# Antibody substitutions against a Chamaesiphon DUF4926 protein

The target is a DUF4926 domain-containing protein from an unclassified Chamaesiphon.

Target sequence (residues written without a prefix): MKNPELFDVIELLIDLPAHSLCAGDRGAICEEYGNSQYEVEFTNSDGESIALVALSIDSFVIVWRSASKTWVPIAEKIQAILSALPEDNLSKVFEFARSVHNERISA

Starting Fv (H: for heavy, L: for light, each numbered sequentially): VH: QVQLKESGPGLVAPSQSLSITCTVSGFSIADYAGNWVRQPPEKGLEWLGMIFRSGVKRYNSALKSRLSITKDNSKSQVFLKMNSLQTDDTARYYCAMTNYSGHLYYWGQGTLVTVSA VL: NIMMTQSPSSLAVSAGEKVTMSCKSSQSLLIPLSDYNMFAWYQQKPGQSPKLLIYWASDRQSGVPDRFTGSGSGTDFTLTINSVQTEDLAVYYCHQTYVGGTFGGGTKLEIK

The two are predicted to dock like this:
């Protein structure tokens, strides 16, 4: 997974109630700090800035890459999330994925 | 050698606007965030606002309605405009630039602005 | 707005003594899921511009003597000068950059 770059669009993986933000909210990288820390601007549907938040790379996933102007495929986003999870969490993901796979057969 | 140089009017009448230019040499300002900080005589530091590399701006909320920060990467300049000056806006105005840590590593000498009737 | 409260507002010590000063923020400066605080200490000697001493709460900027130590996380931060030198006469400011930027009121250090 390539590092986040300026103007990349990210999606939050955590809630940030101090900023009235939730997991799934999207923002754009506006500053790159050292040690995998970034400043992200979150905007409303009108493009108005609603929050500027310093975020660790572990708190988000990239959904759109500015350099290539491409959306990140869902499988790549899932892989990025999984790469940071401890084994107990990975086991939960595996059980869920197996459940979804089994539902294909019964549909 | 990195140098930041503030250039401002020196003396401003009350209710008028302040414009200060920070000219930067020794690196590309496209790679760093620009900040403005002021210090009234014999008082502490007050952060005014910043412009990120992206062009996104953030202001001190108490002063936001009076401030505008812009930049011109091709001229290596960062600009501060402040409206509706009063005598308590008398201060030394600094420009400062971040490095990788996001903290104010590069500082100018500051320029004194006196607001006097 | 994040409020930054420094204490004491001033102190005077003899050269060679240990100095500790405090800075408290009204909310946590720790970036979630990280060990990094958006917090720094600055030194301003008389007649000079401020100078970055400590960033990320505990990392010394290049060229800063190792007698300067930053510690703390979240809301409580401490700057320690283990053996004060005469050239350390300055005002010391804390600064948060997590939400905008706020300087503390400063701690003035005088050498007897």
């Amino acid at each position: 997974m390539k590092n986040p770059e300026l103007f990349d669009v990210i999606e939050l993986l955590i809630d940030l109630p101090a900023h009235s933000l939730c997991a799934g909210d999207r923002g754009a990288i506006c500053e790159e700090y050292g040690n995998s820390q970034y400043e992200v601007e979150f905007t409303n549907s009108d493009g108005e800035s609603i929050a500027l938040v310093a975020l660790s790379i572990d708190s988000f996933v990239i959904v759109w890459r500015s350099a290539s102007k491409t959306w990140v495929p869902i499988a790549e986003k899932i892989q990025a999330i999984l790469s940071a999870l401890p084994e107990d969490n990975l086991s939960k993901v595996f059980e869920f994925a197996r459940s979804v796979h089994n539902e294909r057969i019964s549909a | 050698q990195v140098q930041l140089k503030e250039s401002g009017p020196g003396l401003v009448a009350p209710s008028q606007s302040l414009s200060i230019t920070c000219t930067v040499s020794g690196f590309s300002i496209a790679d760093y965030a620009g900040n403005w900080v002021r210090q009234p005589p014999e008082k502490g530091l007050e952060w005014l606002g910043m412009i990120f590399r992206s062009g996104v701006k953030r202001y001190n909320s108490a002063l936001k309605s009076r401030l505008s920060i812009t930049k011109d990467n091709s001229k290596s300049q960062v600009f501060l405009k402040m409206n509706s000056l009063q005598t308590d806006d008398t201060a030394r105005y600094y420009c400062a630039m971040t490095n990788y840590s996001g903290h104010l590593y590069y500082w100018g000498q500051g320029t004194l602005v006196t607001v006097s009737a | 707005n994040i409020m930054m409260t420094q204490s004491p507002s001033s102190l005077a010590v003899s050269a060679g003594e240990k100095v500790t000063m405090s800075c408290k923020s009204s909310q946590s400066l720790l970036i979630p899921l990280s060990d990094y605080n958006m917090f720094a200490w600055y030194q301003q000697k008389p007649g000079q511009s401020p100078k970055l001493l400590i960033y990320w709460a505990s990392d010394r900027q290049s060229g800063v003597p190792d007698r300067f130590t930053g510690s703390g996380s979240g809301t409580d931060f401490t700057l320690t000068i283990n053996s004060v030198q005469t050239e350390d006469l300055a005002v010391y400011y804390c600064h948060q950059t997590y939400v905008g930027g706020t300087f503390g009121g400063g701690t003035k250090l005088e050498i007897k």

Nothing here is measured experimentally; all structures and binding effects are computational predictions.

## CDR-H2 and the strand around C30

Problem: Do H:R53Q, H:T98I and H:Y100F reduce affinity for the target?

Solution: No, predicted affinity increases, and this candidate becomes the parent sequence. H:Q53 gives up salt bridges to E31 and E32 but adds a backbone hydrogen bond with C30. H:I98 newly packs against E31 and Y33, while H:F100 keeps its backbone bond to G34. Closer packing and backbone pairing may outweigh the lost charge.

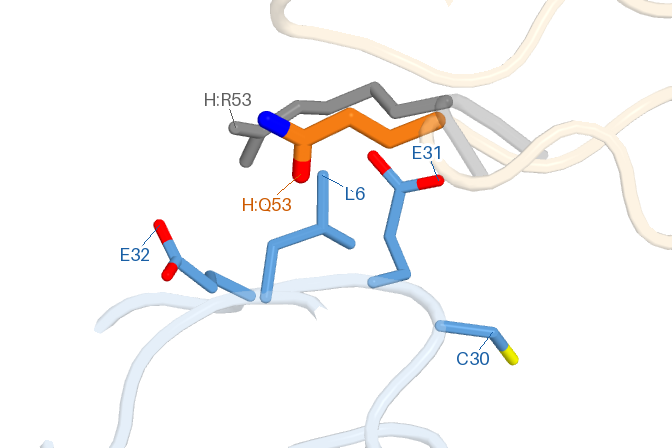
H:R53Q beside L6, C30, E31 and E32, with the old side chain gray, the new one orange and target residues blue. Each close-up shows one of several predicted models, with close polar atoms joined by dashes; only those that persist from model to model count as bonds in the text.

Problem: True or false: a candidate with H:V56I, H:F100L and L:Y98G would outbind the parent sequence.

Solution: False, it is predicted to underperform and is dropped. H:I56 keeps valine's partners, C30, E41 and L52. However, H:L100 loses the bond to G34, and glycine at L:98 removes contacts with A54 and target H19.

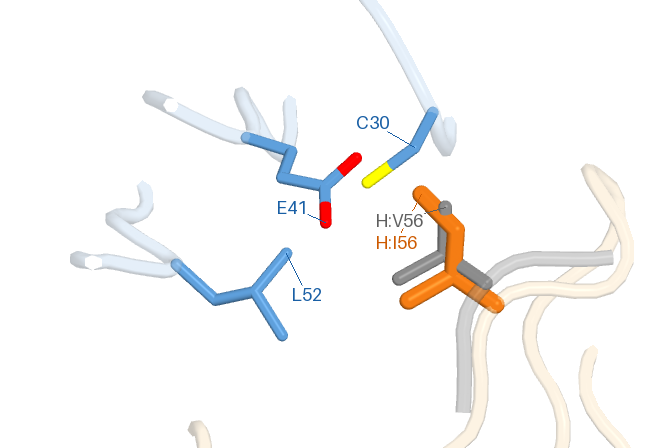
H:V56I with C30, E41 and L52.

Problem: Will H:D31F, H:V56T and L:S34K let the binder engage more strongly?

Solution: No, far less strongly in the model, which finds no reliable pose. H:D31 and L:S34 only graze the target beforehand. Threonine would put a hydroxyl where H:V56 meets C30 and L52, a possible but unproven cost.

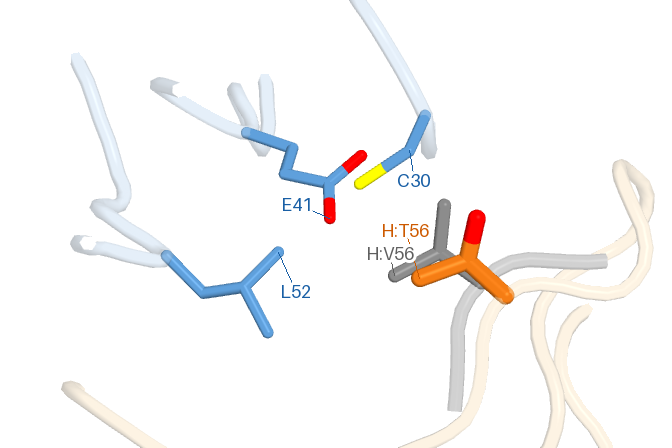
H:V56T laid onto the parent pose, near C30, E41 and L52.

Problem: Would H:Y32W, H:S54Y and H:F100I likely compromise the binder's hold?

Solution: Yes, severely, the prediction says. H:Y54 still touches F7 but loses serine's packing and backbone bond with C30, and two nearby backbone bonds to E31 vanish. H:W32 finds no stable partner, while H:I100 keeps its bond to G34. The bulky tyrosine may push CDR-H2 off the strand.

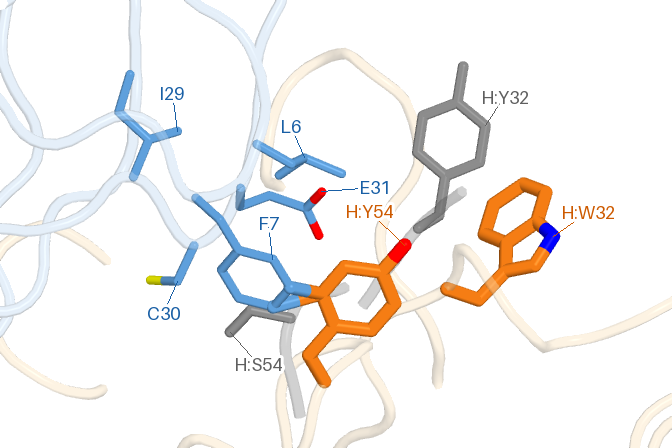
H:S54Y and H:Y32W near L6, F7, C30 and E31.

## The light-chain loops and their heavy-chain neighbors

Problem: Do H:G102D, L:L33N and L:Y98L reduce affinity?

Solution: No, computed affinity rises, and all three enter the parent sequence. Locally, contact shrinks: L:N33 merely brushes I14 and S59, L:L98 gives up target H19, and H:D102 has no lasting partner. Elsewhere, H:Q53 gains a hydrogen bond to E31 and H:S54 one to the C30 backbone, though H:I98 loses its packing. CDR-H2 may seat better, but the contacts do not clearly explain the gain.

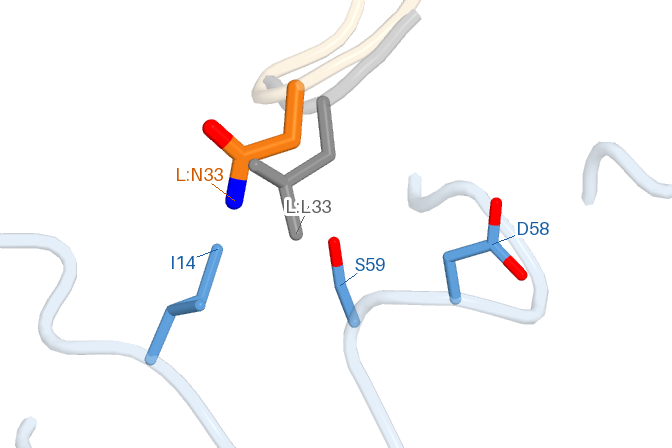
L:L33N beside I14, D58 and S59.

Problem: True or false: H:S54A, L:M38L and L:V99E would together outperform the parent sequence.

Solution: False, the two are predicted to tie, so the parent sequence stays. H:A54 lacks the hydroxyl but still fits against L6, F7 and C30, pairing with the C30 backbone. L:L38 keeps Y33, and L:E99 hardly reaches the target. Small size may matter more at H:54 than the hydroxyl.

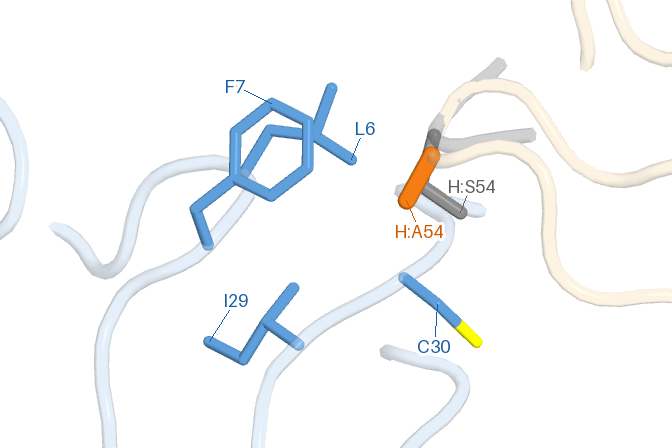
H:S54A with L6, F7, I29 and C30.

Problem: Will H:V56Y, H:F100W and L:M38F let the binder engage more strongly?

Solution: No, modelled binding is far weaker. H:Y56 gains a hydrogen bond to E41, but both it and H:F52 lose L52. H:W100 keeps E31 and Y33, and L:F38 adds A54, yet H:S101 loses its bond to the E32 backbone. Three larger side chains may crowd the interface.

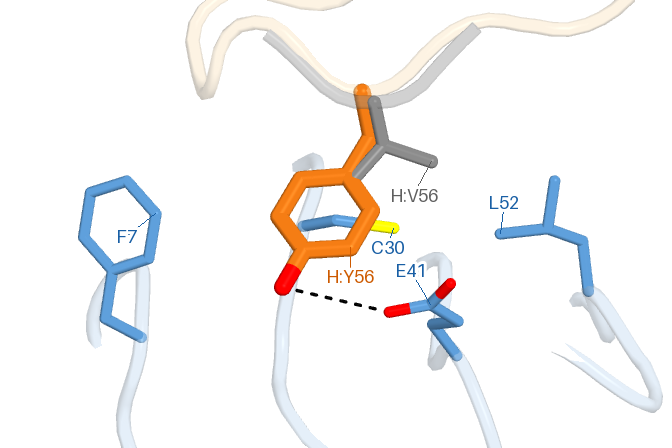
H:V56Y near F7, C30, E41 and L52.

Problem: Would H:F100S, H:S101H and L:W56F likely compromise the hold?

Solution: Yes, the predicted hold loosens. H:S100 keeps Y33 but loses E31, and L:F56 loses both Y33 packing and tryptophan's hydrogen bond to N35. New packing by H:H101 on E32 and G34 apparently cannot offset the reduced aromatic surface.

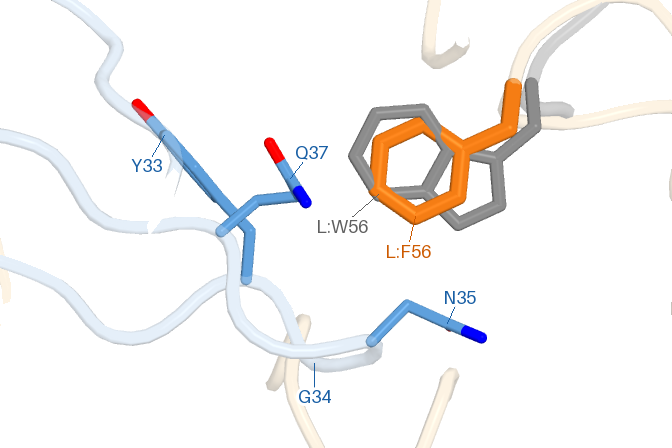
L:W56F with Y33, G34, N35 and Q37.

Problem: Do H:S54Y, H:V56A and L:I31L reduce affinity?

Solution: Yes, predicted affinity falls sharply, and no convincing complex forms. Tyrosine may again crowd H:54, alanine offers L52 less surface, and leucine reshapes the side chain resting on Q37, A54 and L55. Their effects cannot be separated.

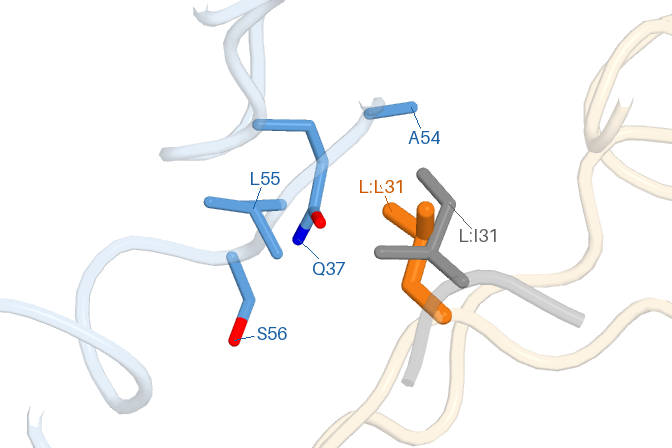
L:I31L near Q37, A54, L55 and S56.

## The surface around E39 and L52

Problem: True or false: H:F52Y, H:S54G and L:P32L would together beat the parent sequence.

Solution: False, the model has them about level, and the parent sequence stands. H:Y52 keeps the ring's contacts with C30, E31, E39 and L52, adding a hydrogen bond to E39. H:G54 retains only a backbone bond with C30, and L:L32 trades L16 for I14. Gains and losses may cancel.

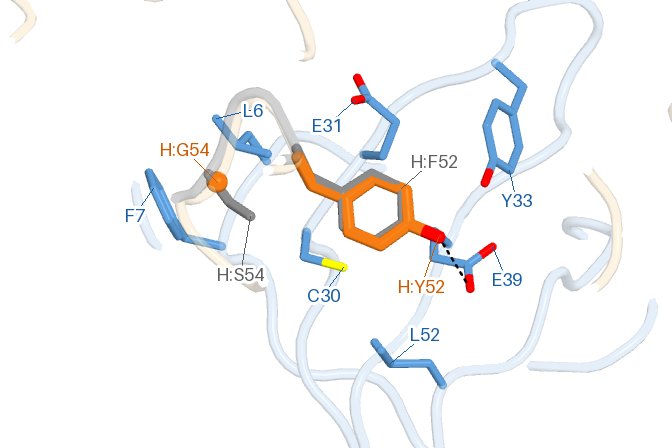
H:F52Y and H:S54G with F7, C30, E31, E39 and L52.

Problem: Will H:A33N, H:F52P and H:R58K let the binder engage more strongly?

Solution: No, it is expected to engage less strongly. H:N33 hydrogen-bonds to E31, and H:K58 adds an E31 salt bridge while losing arginine's bond to the L52 backbone. H:P52 touches only E31, which H:Q53 releases. New polar contacts seem a poor replacement for the ring.

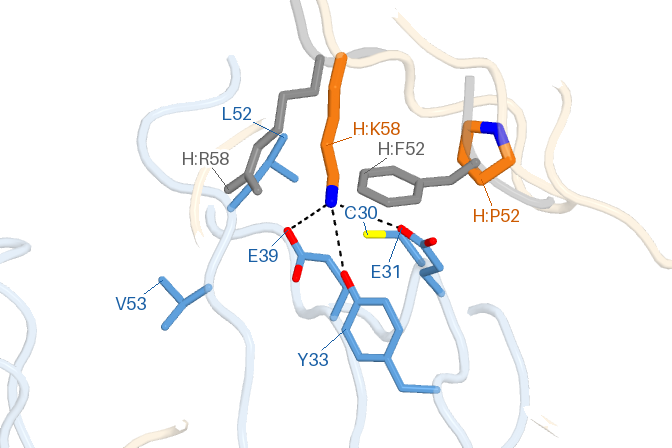
H:R58K and H:F52P near C30, E31, E39 and L52.

Problem: Would H:F52Q, H:S54Y and L:P32K likely compromise the hold?

Solution: Yes, the predicted hold weakens drastically, leaving no dependable pose. Glutamine removes the ring covering C30 and L52, lysine replaces the proline against L16, and H:54 is again bulky. Any of these could contribute.

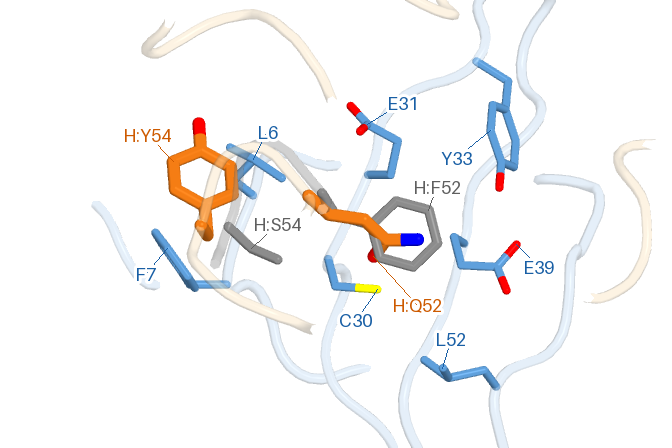
H:S54Y and H:F52Q laid onto the parent pose, near F7, C30, E39 and L52.

Problem: Do H:S54W, H:V56H and H:S101H reduce affinity?

Solution: Yes, computed affinity drops steeply. H:W54 touches L6 and F7 but loses C30. H:H56 gains a bond to E41 and loses L52, while H:H101 loses the bond to E32. Neighboring H:F52 releases C30 and L52, suggesting that the larger rings displace the loop.

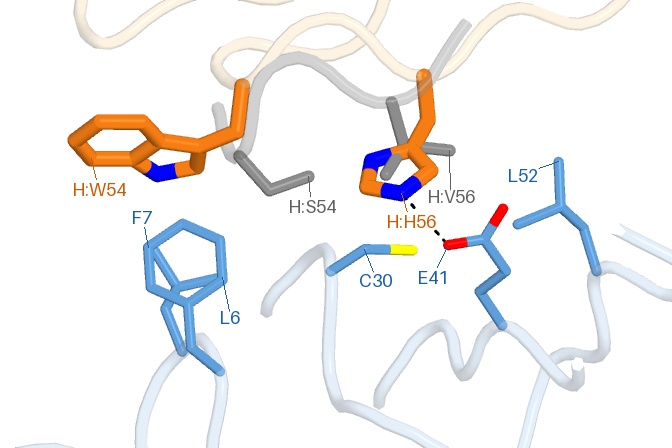
H:S54W and H:V56H with L6, F7, C30, E41 and L52.

## The region around Y33 and Q37

Problem: True or false: H:F100L, L:Y36F and L:L98R would together outperform the parent sequence.

Solution: False, they are predicted to underperform. H:L100 still meets E31 and Y33, L:F36 still meets N35 and Q37, and L:R98 only skims target H19. Beyond the lost bond from H:S101 to E32, the contacts explain little.

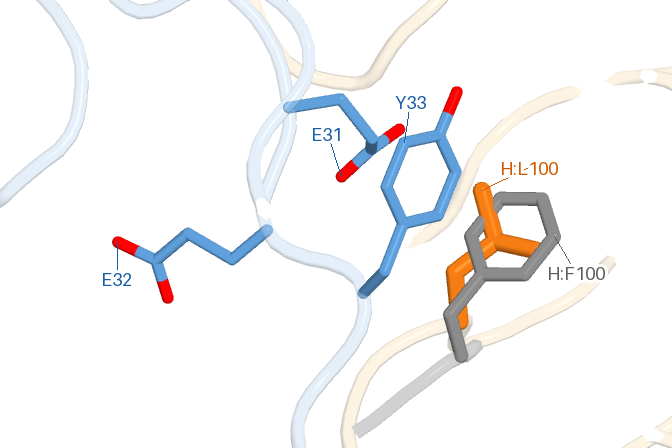
H:F100L beside E31, E32 and Y33.

Problem: Will H:F52E, H:S54Y and L:N33F let the binder engage more strongly?

Solution: No, far less strongly by prediction, with no trustworthy pose. H:E52 would swap a packed ring for a negative charge near E31 and E39, probably repelling them. Tyrosine returns at H:54, and the effect of L:F33 at a lightly touching position is unknown.

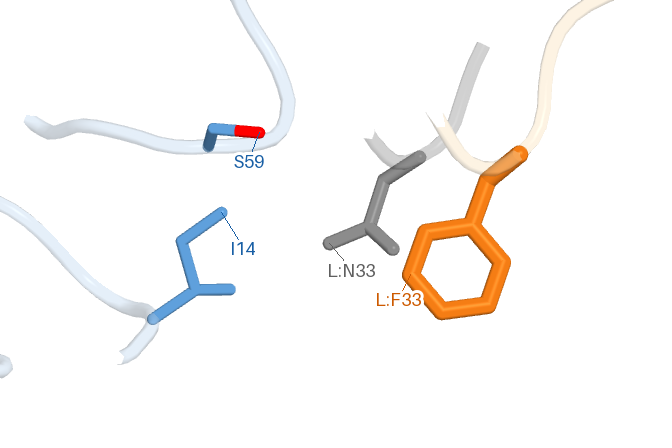
L:N33F laid onto the parent pose, near I14 and S59.

Problem: Would H:S54G, L:I31P and L:W56Y likely compromise the hold?

Solution: Yes, the modelled hold slackens. L:P31 keeps A54 but loses Q37 and L55. L:Y56 exchanges tryptophan's packing and N35 bond for bonds to the Y33 and G34 backbone. H:G54 again keeps only its C30 backbone bond; since it appears in an earlier tie, the light-chain substitutions are likelier causes.

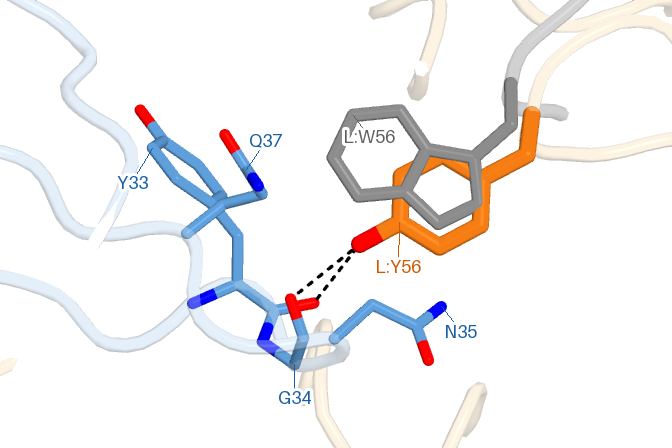
L:W56Y with Y33, G34, N35 and Q37.

Problem: Do H:Q53E, L:I31E and L:Y36Q reduce affinity?

Solution: Yes, predicted affinity plunges, and the pose is uncertain. H:E53 would bring negative charge beside E31, L:E31 would put charge against A54 and L55, and L:Q36 removes the ring on N35 and Q37. All are plausible costs.

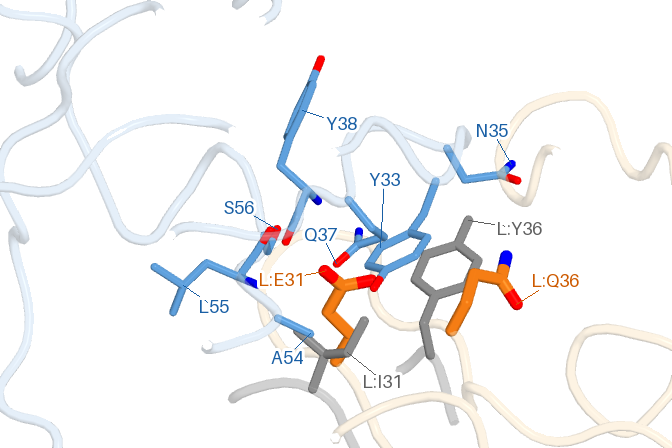
L:I31E and L:Y36Q laid onto the parent pose, near N35, Q37, A54 and L55.

## What this target wants

The best design carries H:R53Q, H:T98I, H:Y100F, H:G102D, L:L33N and L:Y98L. It is predicted to bind far better than the start, with a confidently modelled interface.

Final sequence: VH: QVQLKESGPGLVAPSQSLSITCTVSGFSIADYAGNWVRQPPEKGLEWLGMIFQSGVKRYNSALKSRLSITKDNSKSQVFLKMNSLQTDDTARYYCAMINFSDHLYYWGQGTLVTVSA VL: NIMMTQSPSSLAVSAGEKVTMSCKSSQSLLIPNSDYNMFAWYQQKPGQSPKLLIYWASDRQSGVPDRFTGSGSGTDFTLTINSVQTEDLAVYYCHQTLVGGTFGGGTKLEIK

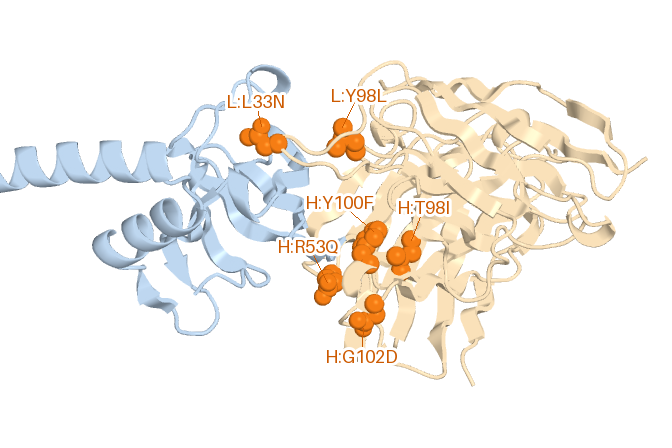
The final complex, with the target pale blue, the binder pale orange and side chains that differ from the start as orange spheres.

Substitutions always come in threes here, so preferences at single positions are inferences. The predictions favor CDR-H2 lying close against C30 and E31, with an aromatic ring at H:52, neutral glutamine at H:53, a small residue at H:54 and valine at H:56 against L52. H:R58 pairs with E39 and the L52 backbone.

Around Y33, they favor H:F100, L:M38 (or leucine) and L:W56, with H:S101 bonding to the E32 backbone. L:I31 supplies hydrophobic packing on A54 and L55, and L:Y36 a ring against N35 and Q37.

They disfavor large rings at H:54 or H:56, acidic residues facing E31 and E39, and trading established packing for extra polar contacts.